# Side-chain preferences of a minibinder against ribonuclease HII

The surface of bacterial ribonuclease HII covered by this binder is built mainly from loops and helices, and it mixes charged and polar side chains with hydrophobic ones. The binder is a helical miniprotein of 63 residues. All structures and binding changes described here are computed, not measured in the laboratory.

Target sequence: MIIVGVDEAGRGPLVGSVVAGAVILPTDFNLPELTDSKKLSEKKRNILYHLITDQCQWSVGEASAQEIDEINILQATMLAMQRAVESLNVKYDQVLVDGNRCPDLCNCTAIVKGDLTEPVISAASIIAKVTRDRQMIELDKKYPQYGFAKHKGYGTKVHLEALQQYGAIEGEHRFSFAPVNRVQMRG

Starting binder sequence: MEEELDALFDLIEEKGRVTWRDMFEHARSRGLSPREARELVRMFSENYNLDQDFTDPGARRRR

This is the structural model for those sequences.
Amino acid sequence: MIIVGVDEAGRGPLVGSVVAGAVILPTDFNLPELTDSKKLSEKKRNILYHLITDQCQWSVGEASAQEIDEINILQATMLAMQRAVESLNVKYDQVLVDGNRCPDLCNCTAIVKGDLTEPVISAASIIAKVTRDRQMIELDKKYPQYGFAKHKGYGTKVHLEALQQYGAIEGEHRFSFAPVNRVQMRG
Amino acid sequence: MEEELDALFDLIEEKGRVTWRDMFEHARSRGLSPREARELVRMFSENYNLDQDFTDPGARRRR
Repeated sequence: MIIVGVDEAGRGPLVGSVVAGAVILPTDFNLPELTDSKKLSEKKRNILYHLITDQCQWSVGEASAQEIDEINILQATMLAMQRAVESLNVKYDQVLVDGNRCPDLCNCTAIVKGDLTEPVISAASIIAKVTRDRQMIELDKKYPQYGFAKHKGYGTKVHLEALQQYGAIEGEHRFSFAPVNRVQMRG
Repeated sequence: MEEELDALFDLIEEKGRVTWRDMFEHARSRGLSPREARELVRMFSENYNLDQDFTDPGARRRR
């Protein structure tokens, strides 16, 4: 039985993609830390990310800021999840998705707080989070004045002040989100 | 901020349709004061276009 776990990261940020991770755990894969109720540090998350990517089948799927603006963040999250599963290019028996809603996929079950109870969903959450955090670090290198490396695109005071001072970044900021919609576009 | 925003997105996915009051009660159940919960819900409803009616009950047009 081949089971895919799915989770997303990045629904609340004002910038960038929403990212979904999809993971298949090998039969003998055992990382008790995946469902530990304690919050993972960034250092521990990166360690688990490397273990998962080295030992598991995995993929990512994304929906861009432009797609988010076109179909809203909730539907864009479903699209990212669908893309992640399809990108695995593996015949599977079941998909377990964190939350209460499945994307348009066969044999899908949504599990509320599944990232806390299902190791395969917890692994997917790590893939999604680390992937998106790295995207924000790279965006910070291109646009260091916004603070993306620290706030990861969330609407912190620093980010909102940067939006007022420097404007929004076309192709990166989510213009359907009100704080972005209220400011001028950066040239 | 991230944790509380994610909790509201999860609530919407769980219920499918939520009101301002649903979000307020959810934030309160997570330990926010009444003032903190009102500010969180106001910010959430103003910042995100989710095709939901997040109108404050005190200002909602009755129909």

In the starting design, the binder's first helix runs past target Tyr154, Arg11 and Asn100, while the end of its third helix and the following loop meet target Gly12, Leu74 and the stretch from Phe177 to Pro179. Each variant carries one binder mutation and is compared with the baseline, the best design up to that point.

## The first helix at target Arg11

The mutation F9Y, in the first helix, is predicted to impair binding. In the baseline, binder Phe9 rests against target Arg11, Gly12, Ile73 and Leu74. The tyrosine variant cannot be placed reliably, so its contacts are unknown, but this partly hydrophobic site may lack the room or the polar partner that an added hydroxyl needs.

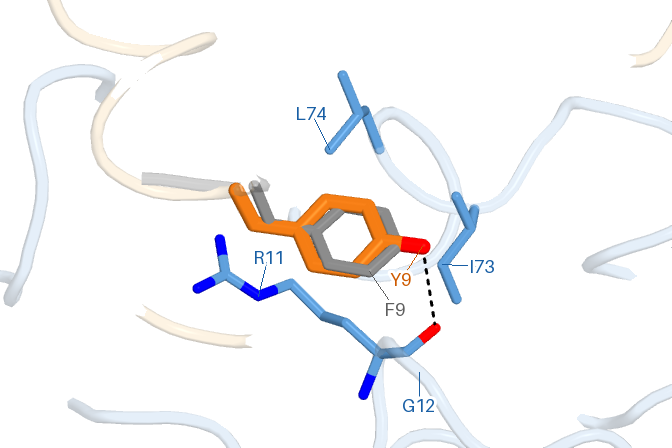
F9Y beside target Arg11, Gly12, Ile73 and Leu74, with the old side chain in gray, the new one in orange and target residues in blue. Dashes in these pictures mark polar contacts in a single prediction; the text follows the consensus of the predictions, so the two can differ.

One turn earlier in the helix, D6W has a strongly negative predicted effect. Binder Asp6 forms a salt bridge with target Arg11, which a neutral tryptophan cannot reproduce. The variant's position on the target is uncertain, and lost charge and added bulk are both plausible causes.

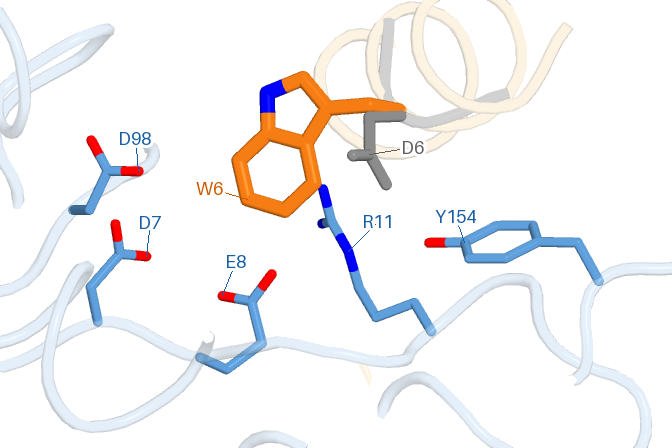
D6W, with the variant laid onto the earlier design's pose, near target Asp7, Glu8, Arg11, Asp98 and Tyr154.

## The target loops at Asn72, Asn100 and Tyr154

With D51N, in the loop after the third helix, predicted binding is essentially unchanged. Binder Asp51 only grazes target Asn72, and the asparagine finds no lasting partner. Although the binder shifts on the target, the charge at this position appears to matter little. The starting design remains the baseline.

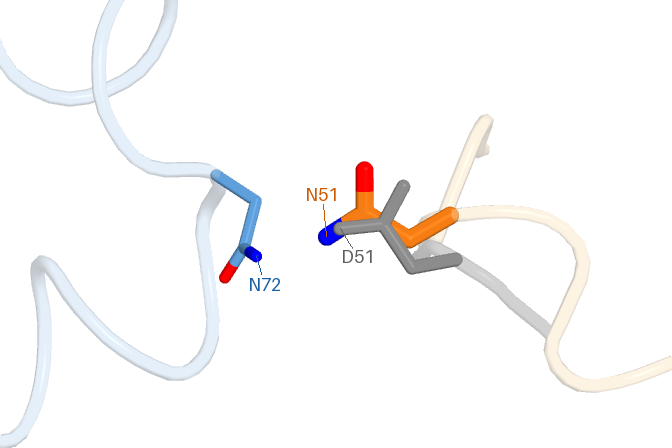
D51N shown with target Asn72.

The predicted effect of E14Y, in the first helix, is neutral. Binder Glu14 lies against target Asn100 and hydrogen-bonds to it through the binder backbone. Tyrosine keeps the packing without the hydrogen bond, which suggests that this bond contributes little.

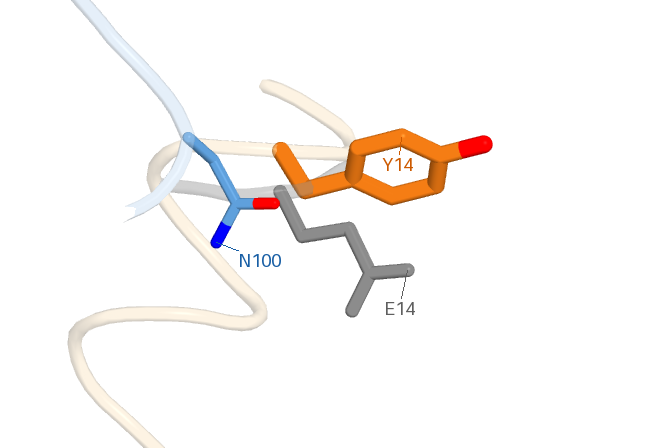
E14Y shown with target Asn100.

A turn away, D10Q reduces predicted binding. Binder Asp10 makes a salt bridge with target Arg11 and a backbone hydrogen bond to target Asn100, whereas the glutamine variant yields no dependable arrangement of the complex. Glutamine is polar but longer and uncharged, so the likely cost is the lost pairing with the arginine.

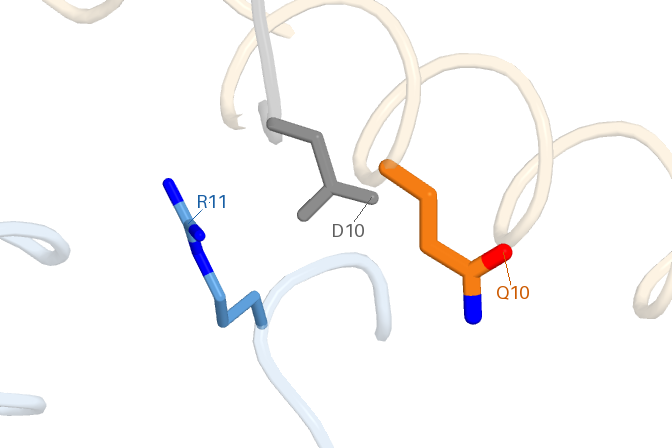
D10Q beside target Arg11.

Near the start of the first helix, L5F leaves predicted binding about the same. Phenylalanine lies against target Tyr154, as leucine does. The binder moves, however, and its Asn47 loses both a backbone hydrogen bond with target Ala178 and contact with target Pro179. The ring seems to be accommodated without net benefit, and the mutation is not kept.

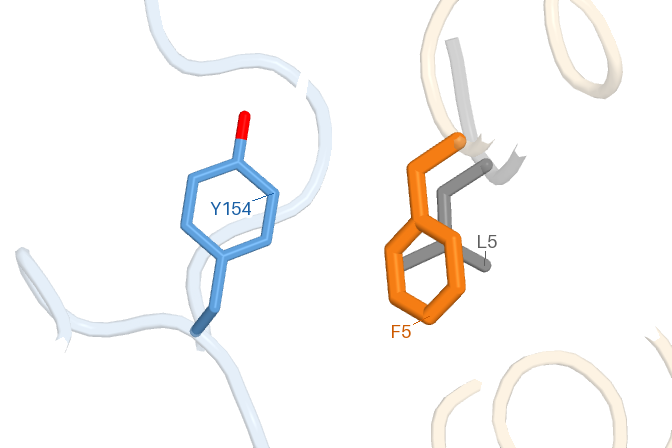
L5F beside target Tyr154.

## The end of the third helix and the Asn100 contact

E46D, in the third helix, has no appreciable predicted effect. Binder Glu46 only brushes target Ala178 and Arg182, and the shorter aspartate retains just a faint contact with Ala178. Neither acid forms a salt bridge with the arginine, so shortening the side chain probably has little to disturb.

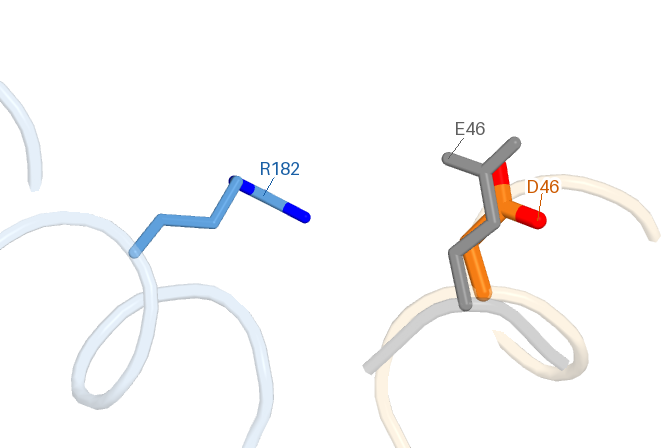
E46D shown with target Arg182.

Back in the first helix, predicted binding is unchanged by E14Q. Like tyrosine, glutamine stays against target Asn100 while the backbone hydrogen bond disappears. A negative charge thus seems dispensable at binder position 14, and the baseline is still the starting design.

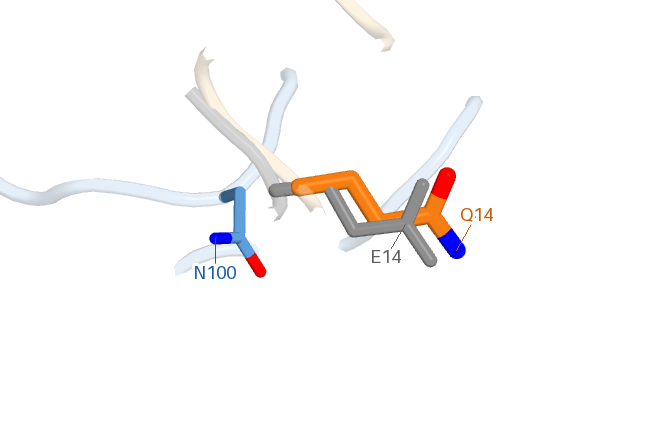
E14Q shown with target Asn100.

N47W, at the end of the third helix, is predicted to improve binding greatly. Binder Asn47 touches target Pro179 and shares a backbone-to-backbone hydrogen bond with target Ala178. Tryptophan preserves both interactions and also reaches target Leu14, Gly155 and Leu160. Its broad indole ring probably covers a nonpolar patch that the small, polar asparagine leaves exposed. This variant becomes the baseline.

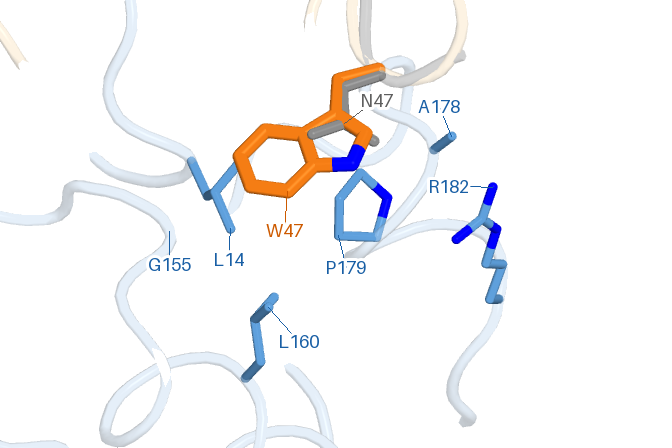
N47W among target Leu14, Gly155, Leu160, Ala178, Pro179 and Arg182.

## The surface around target Gly12 and Tyr154

At the adjacent loop position, Y48L sharply reduces predicted binding. Binder Tyr48 sits against target Gly12 and Phe177 and hydrogen-bonds to the Gly12 backbone. Leucine, shorter and without a hydroxyl, keeps only the Phe177 contact. In addition, binder Asp6 loses a backbone hydrogen bond to target Arg11, and binder Phe9 parts from Gly12. The tyrosine may therefore help to seat the first helix as well as its own loop.

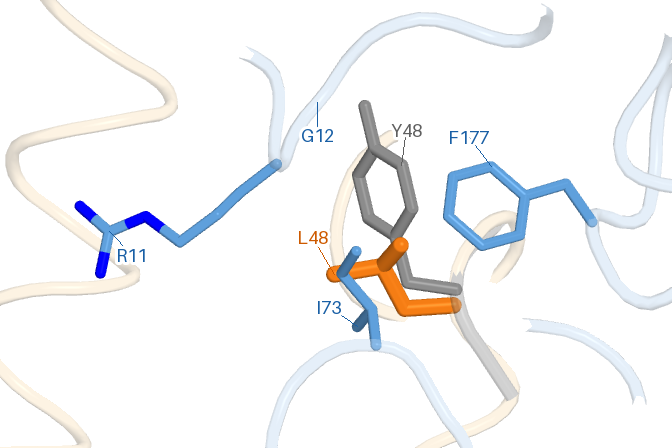
Y48L with target Arg11, Gly12, Ile73 and Phe177.

The predicted effect of F9W, in the first helix, is strongly negative. Tryptophan still meets target Arg11 and Leu74 but gives up the contacts that phenylalanine makes with Gly12 and Ile73. Backbone hydrogen bonds from binder Asp6 to target Arg11 and from binder Glu14 to target Asn100 are lost, and binder Glu13 comes close to the like charges of target Asp7 and Glu8. A new hydrogen bond between binder Asp6 and target Tyr154 evidently does not compensate. Together with F9Y, this suggests a site that fits phenylalanine with little space to spare.

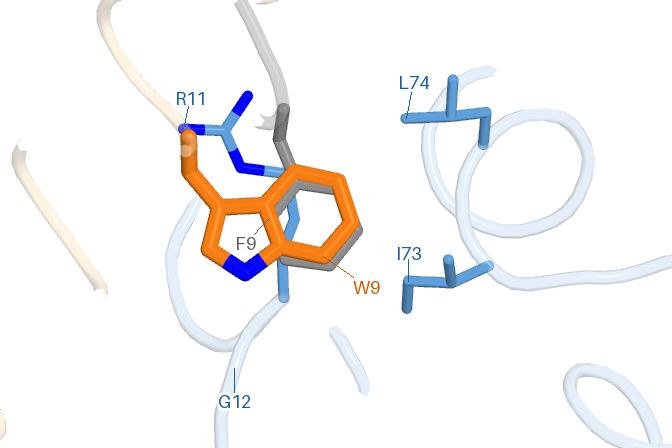
F9W with target Arg11, Gly12, Ile73 and Leu74.

L5Y, earlier in the same helix, is predicted to impair binding severely. Tyrosine maintains the leucine's contact with target Tyr154. Elsewhere, binder Met1 leaves target Gly155, while binder Asp51 gains a hydrogen bond to target Asn72. These modest changes do not readily explain so large a loss.

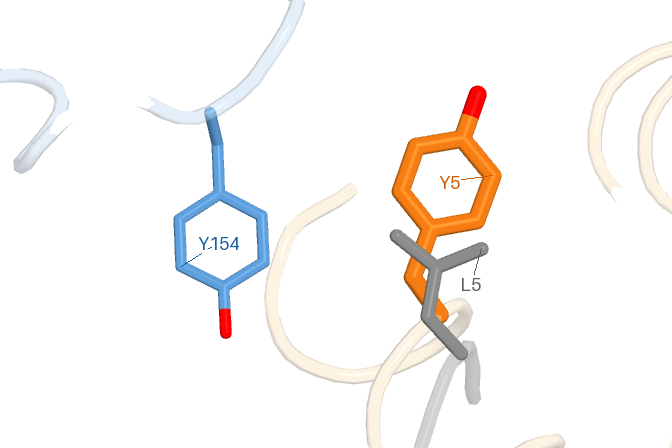
L5Y beside target Tyr154.

Predicted binding is also much reduced by the loop mutation Y48V. Valine loses the tyrosine's hydrogen bond and packing at target Gly12 and Phe177, and merely skims target Ile73. The binder shifts, bringing its Trp47 onto target Phe177 and its Phe54 onto target Leu74, but Trp47 loses target Leu160 and the backbone hydrogen bond with Ala178. As with leucine, a smaller aliphatic side chain appears unable to span the distance to Gly12.

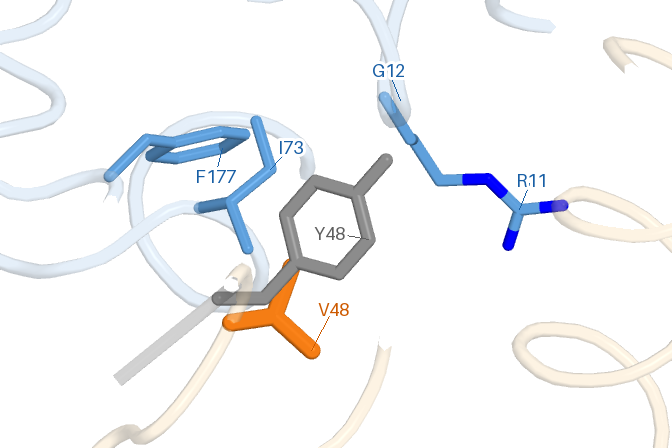
Y48V with target Arg11, Gly12, Ile73 and Phe177.

In the first helix, L5W has a large negative predicted effect. Tryptophan also lies against target Tyr154, but binder Met1 again separates from target Gly155, and binder Glu14 loses its backbone hydrogen bond to target Asn100. Side chains larger than phenylalanine may disturb the seating of this helix. The comparison is imperfect, however, because the neutral L5F variant has asparagine at position 47, whereas L5Y and L5W have tryptophan.

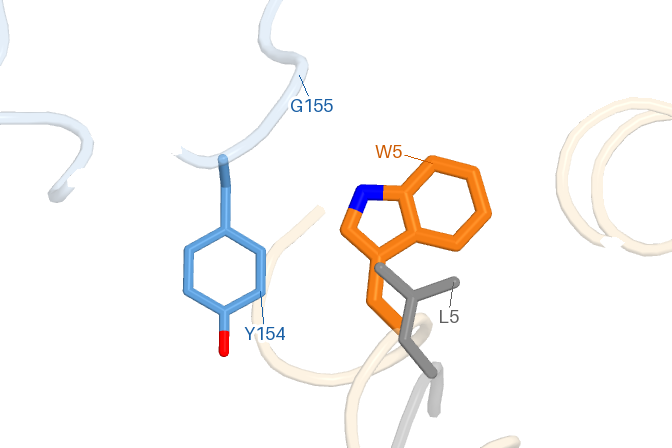
L5W beside target Tyr154 and Gly155.

## The target helix at Leu74 and its neighbouring loops

E13Y, in the first helix, is predicted to impair binding. In the baseline, which still carries only N47W, binder Glu13 makes glancing contacts with target Arg11, Leu74, Met78, Asn100 and Arg101. Tyrosine settles against Leu74, Met78 and Arg101, hydrogen-bonds to the Leu74 backbone and makes a backbone hydrogen bond to Asn100. Meanwhile, binder Phe9 loses its contact with Leu74. That disturbance, or the removal of an acid near two arginines, may outweigh the new interactions.

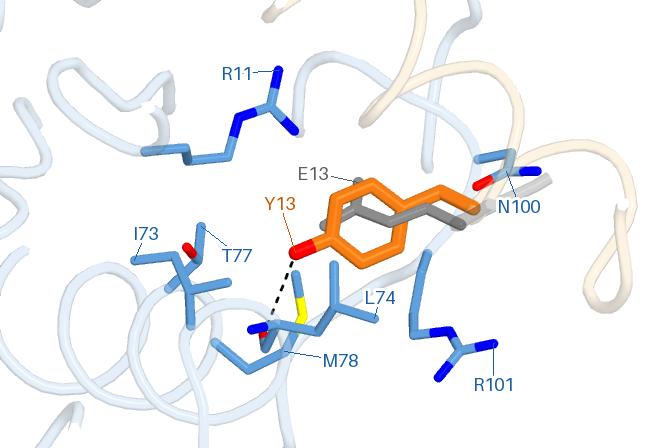
E13Y among target Arg11, Ile73, Leu74, Thr77, Met78, Asn100 and Arg101.

With D53Y, in the loop after the third helix, predicted binding is greatly improved. Binder Asp53 has no persistent partner on the target, whereas tyrosine hydrogen-bonds to target Asn72 and rests on target Leu74. Further packing appears between binder Ile12 and target Leu74, binder Asn49 and target Ser176, and binder Leu50 and target Ile73, although binder Glu14 loses its backbone hydrogen bond to target Asn100. With a nonpolar ring and a polar tip, tyrosine suits this mixed surface and probably anchors the loop. The mutation joins N47W in the baseline.

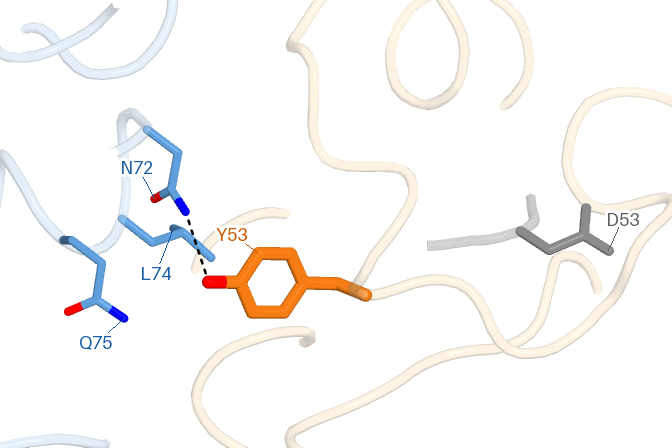
D53Y, with the old binder laid onto the new pose, beside target Asn72, Leu74 and Gln75.

The charge reversal E14R, in the first helix, leaves predicted binding effectively unchanged. Arginine lies against target Asn100, as glutamate does. Binder Asp10 gains a backbone hydrogen bond to Asn100, and binder Tyr53 a hydrogen bond to target Gln75, but neither brings an evident net advantage. Position 14 again appears indifferent to charge, and the mutation is not carried forward.

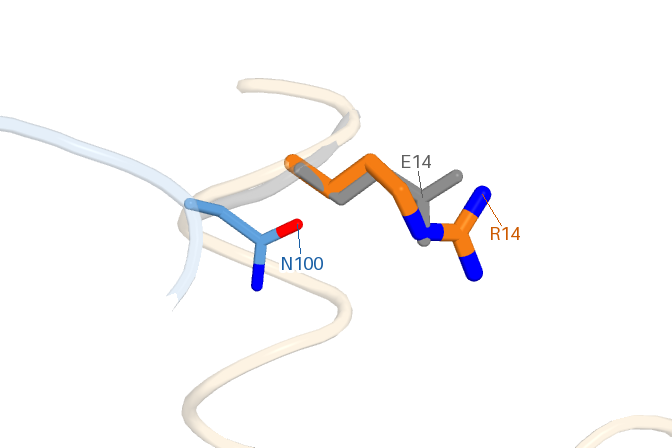
E14R shown with target Asn100.

## The interface as a whole

The best design of the series combines N47W and D53Y. Its predicted binding is far better than that of the starting design, and its interface is modelled with confidence.

Final binder sequence: MEEELDALFDLIEEKGRVTWRDMFEHARSRGLSPREARELVRMFSEWYNLDQYFTDPGARRRR

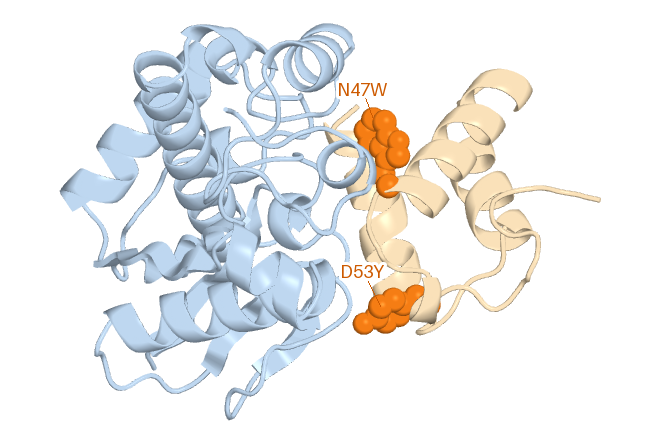
The whole final complex, with the target in pale blue, the binder in pale orange and the side chains that differ from the start as orange spheres.

The predictions favor a binder with aromatic side chains at positions 9, 47, 48 and 53, each matched to its site. Phe9 fits against target Arg11, Gly12, Ile73 and Leu74, and Trp47 covers the nonpolar patch formed by target Leu14, Gly155, Leu160 and Pro179. Tyrosine suits the positions that call for both packing and a hydrogen bond: 48 at target Gly12 and Phe177, and 53 at target Asn72 and Leu74.

They also favor acids at binder positions 6, 10 and 13, all of which form salt bridges with target Arg11 in the final design, and a moderately sized hydrophobic residue such as leucine at position 5, against target Tyr154. Binder Glu2 and Glu3 pair with target Lys129 and Lys39, respectively, although no variant tests their contribution. Binder positions 14, 46 and 51 tolerate the substitutions tried.

The changes to avoid, on these predictions, are replacing the acids around target Arg11, exchanging binder Tyr48 for a smaller aliphatic residue, and placing tyrosine or tryptophan at binder position 5 or 9. Added bulk appears most useful where it reaches uncovered target surface while leaving the existing aromatic contacts in place.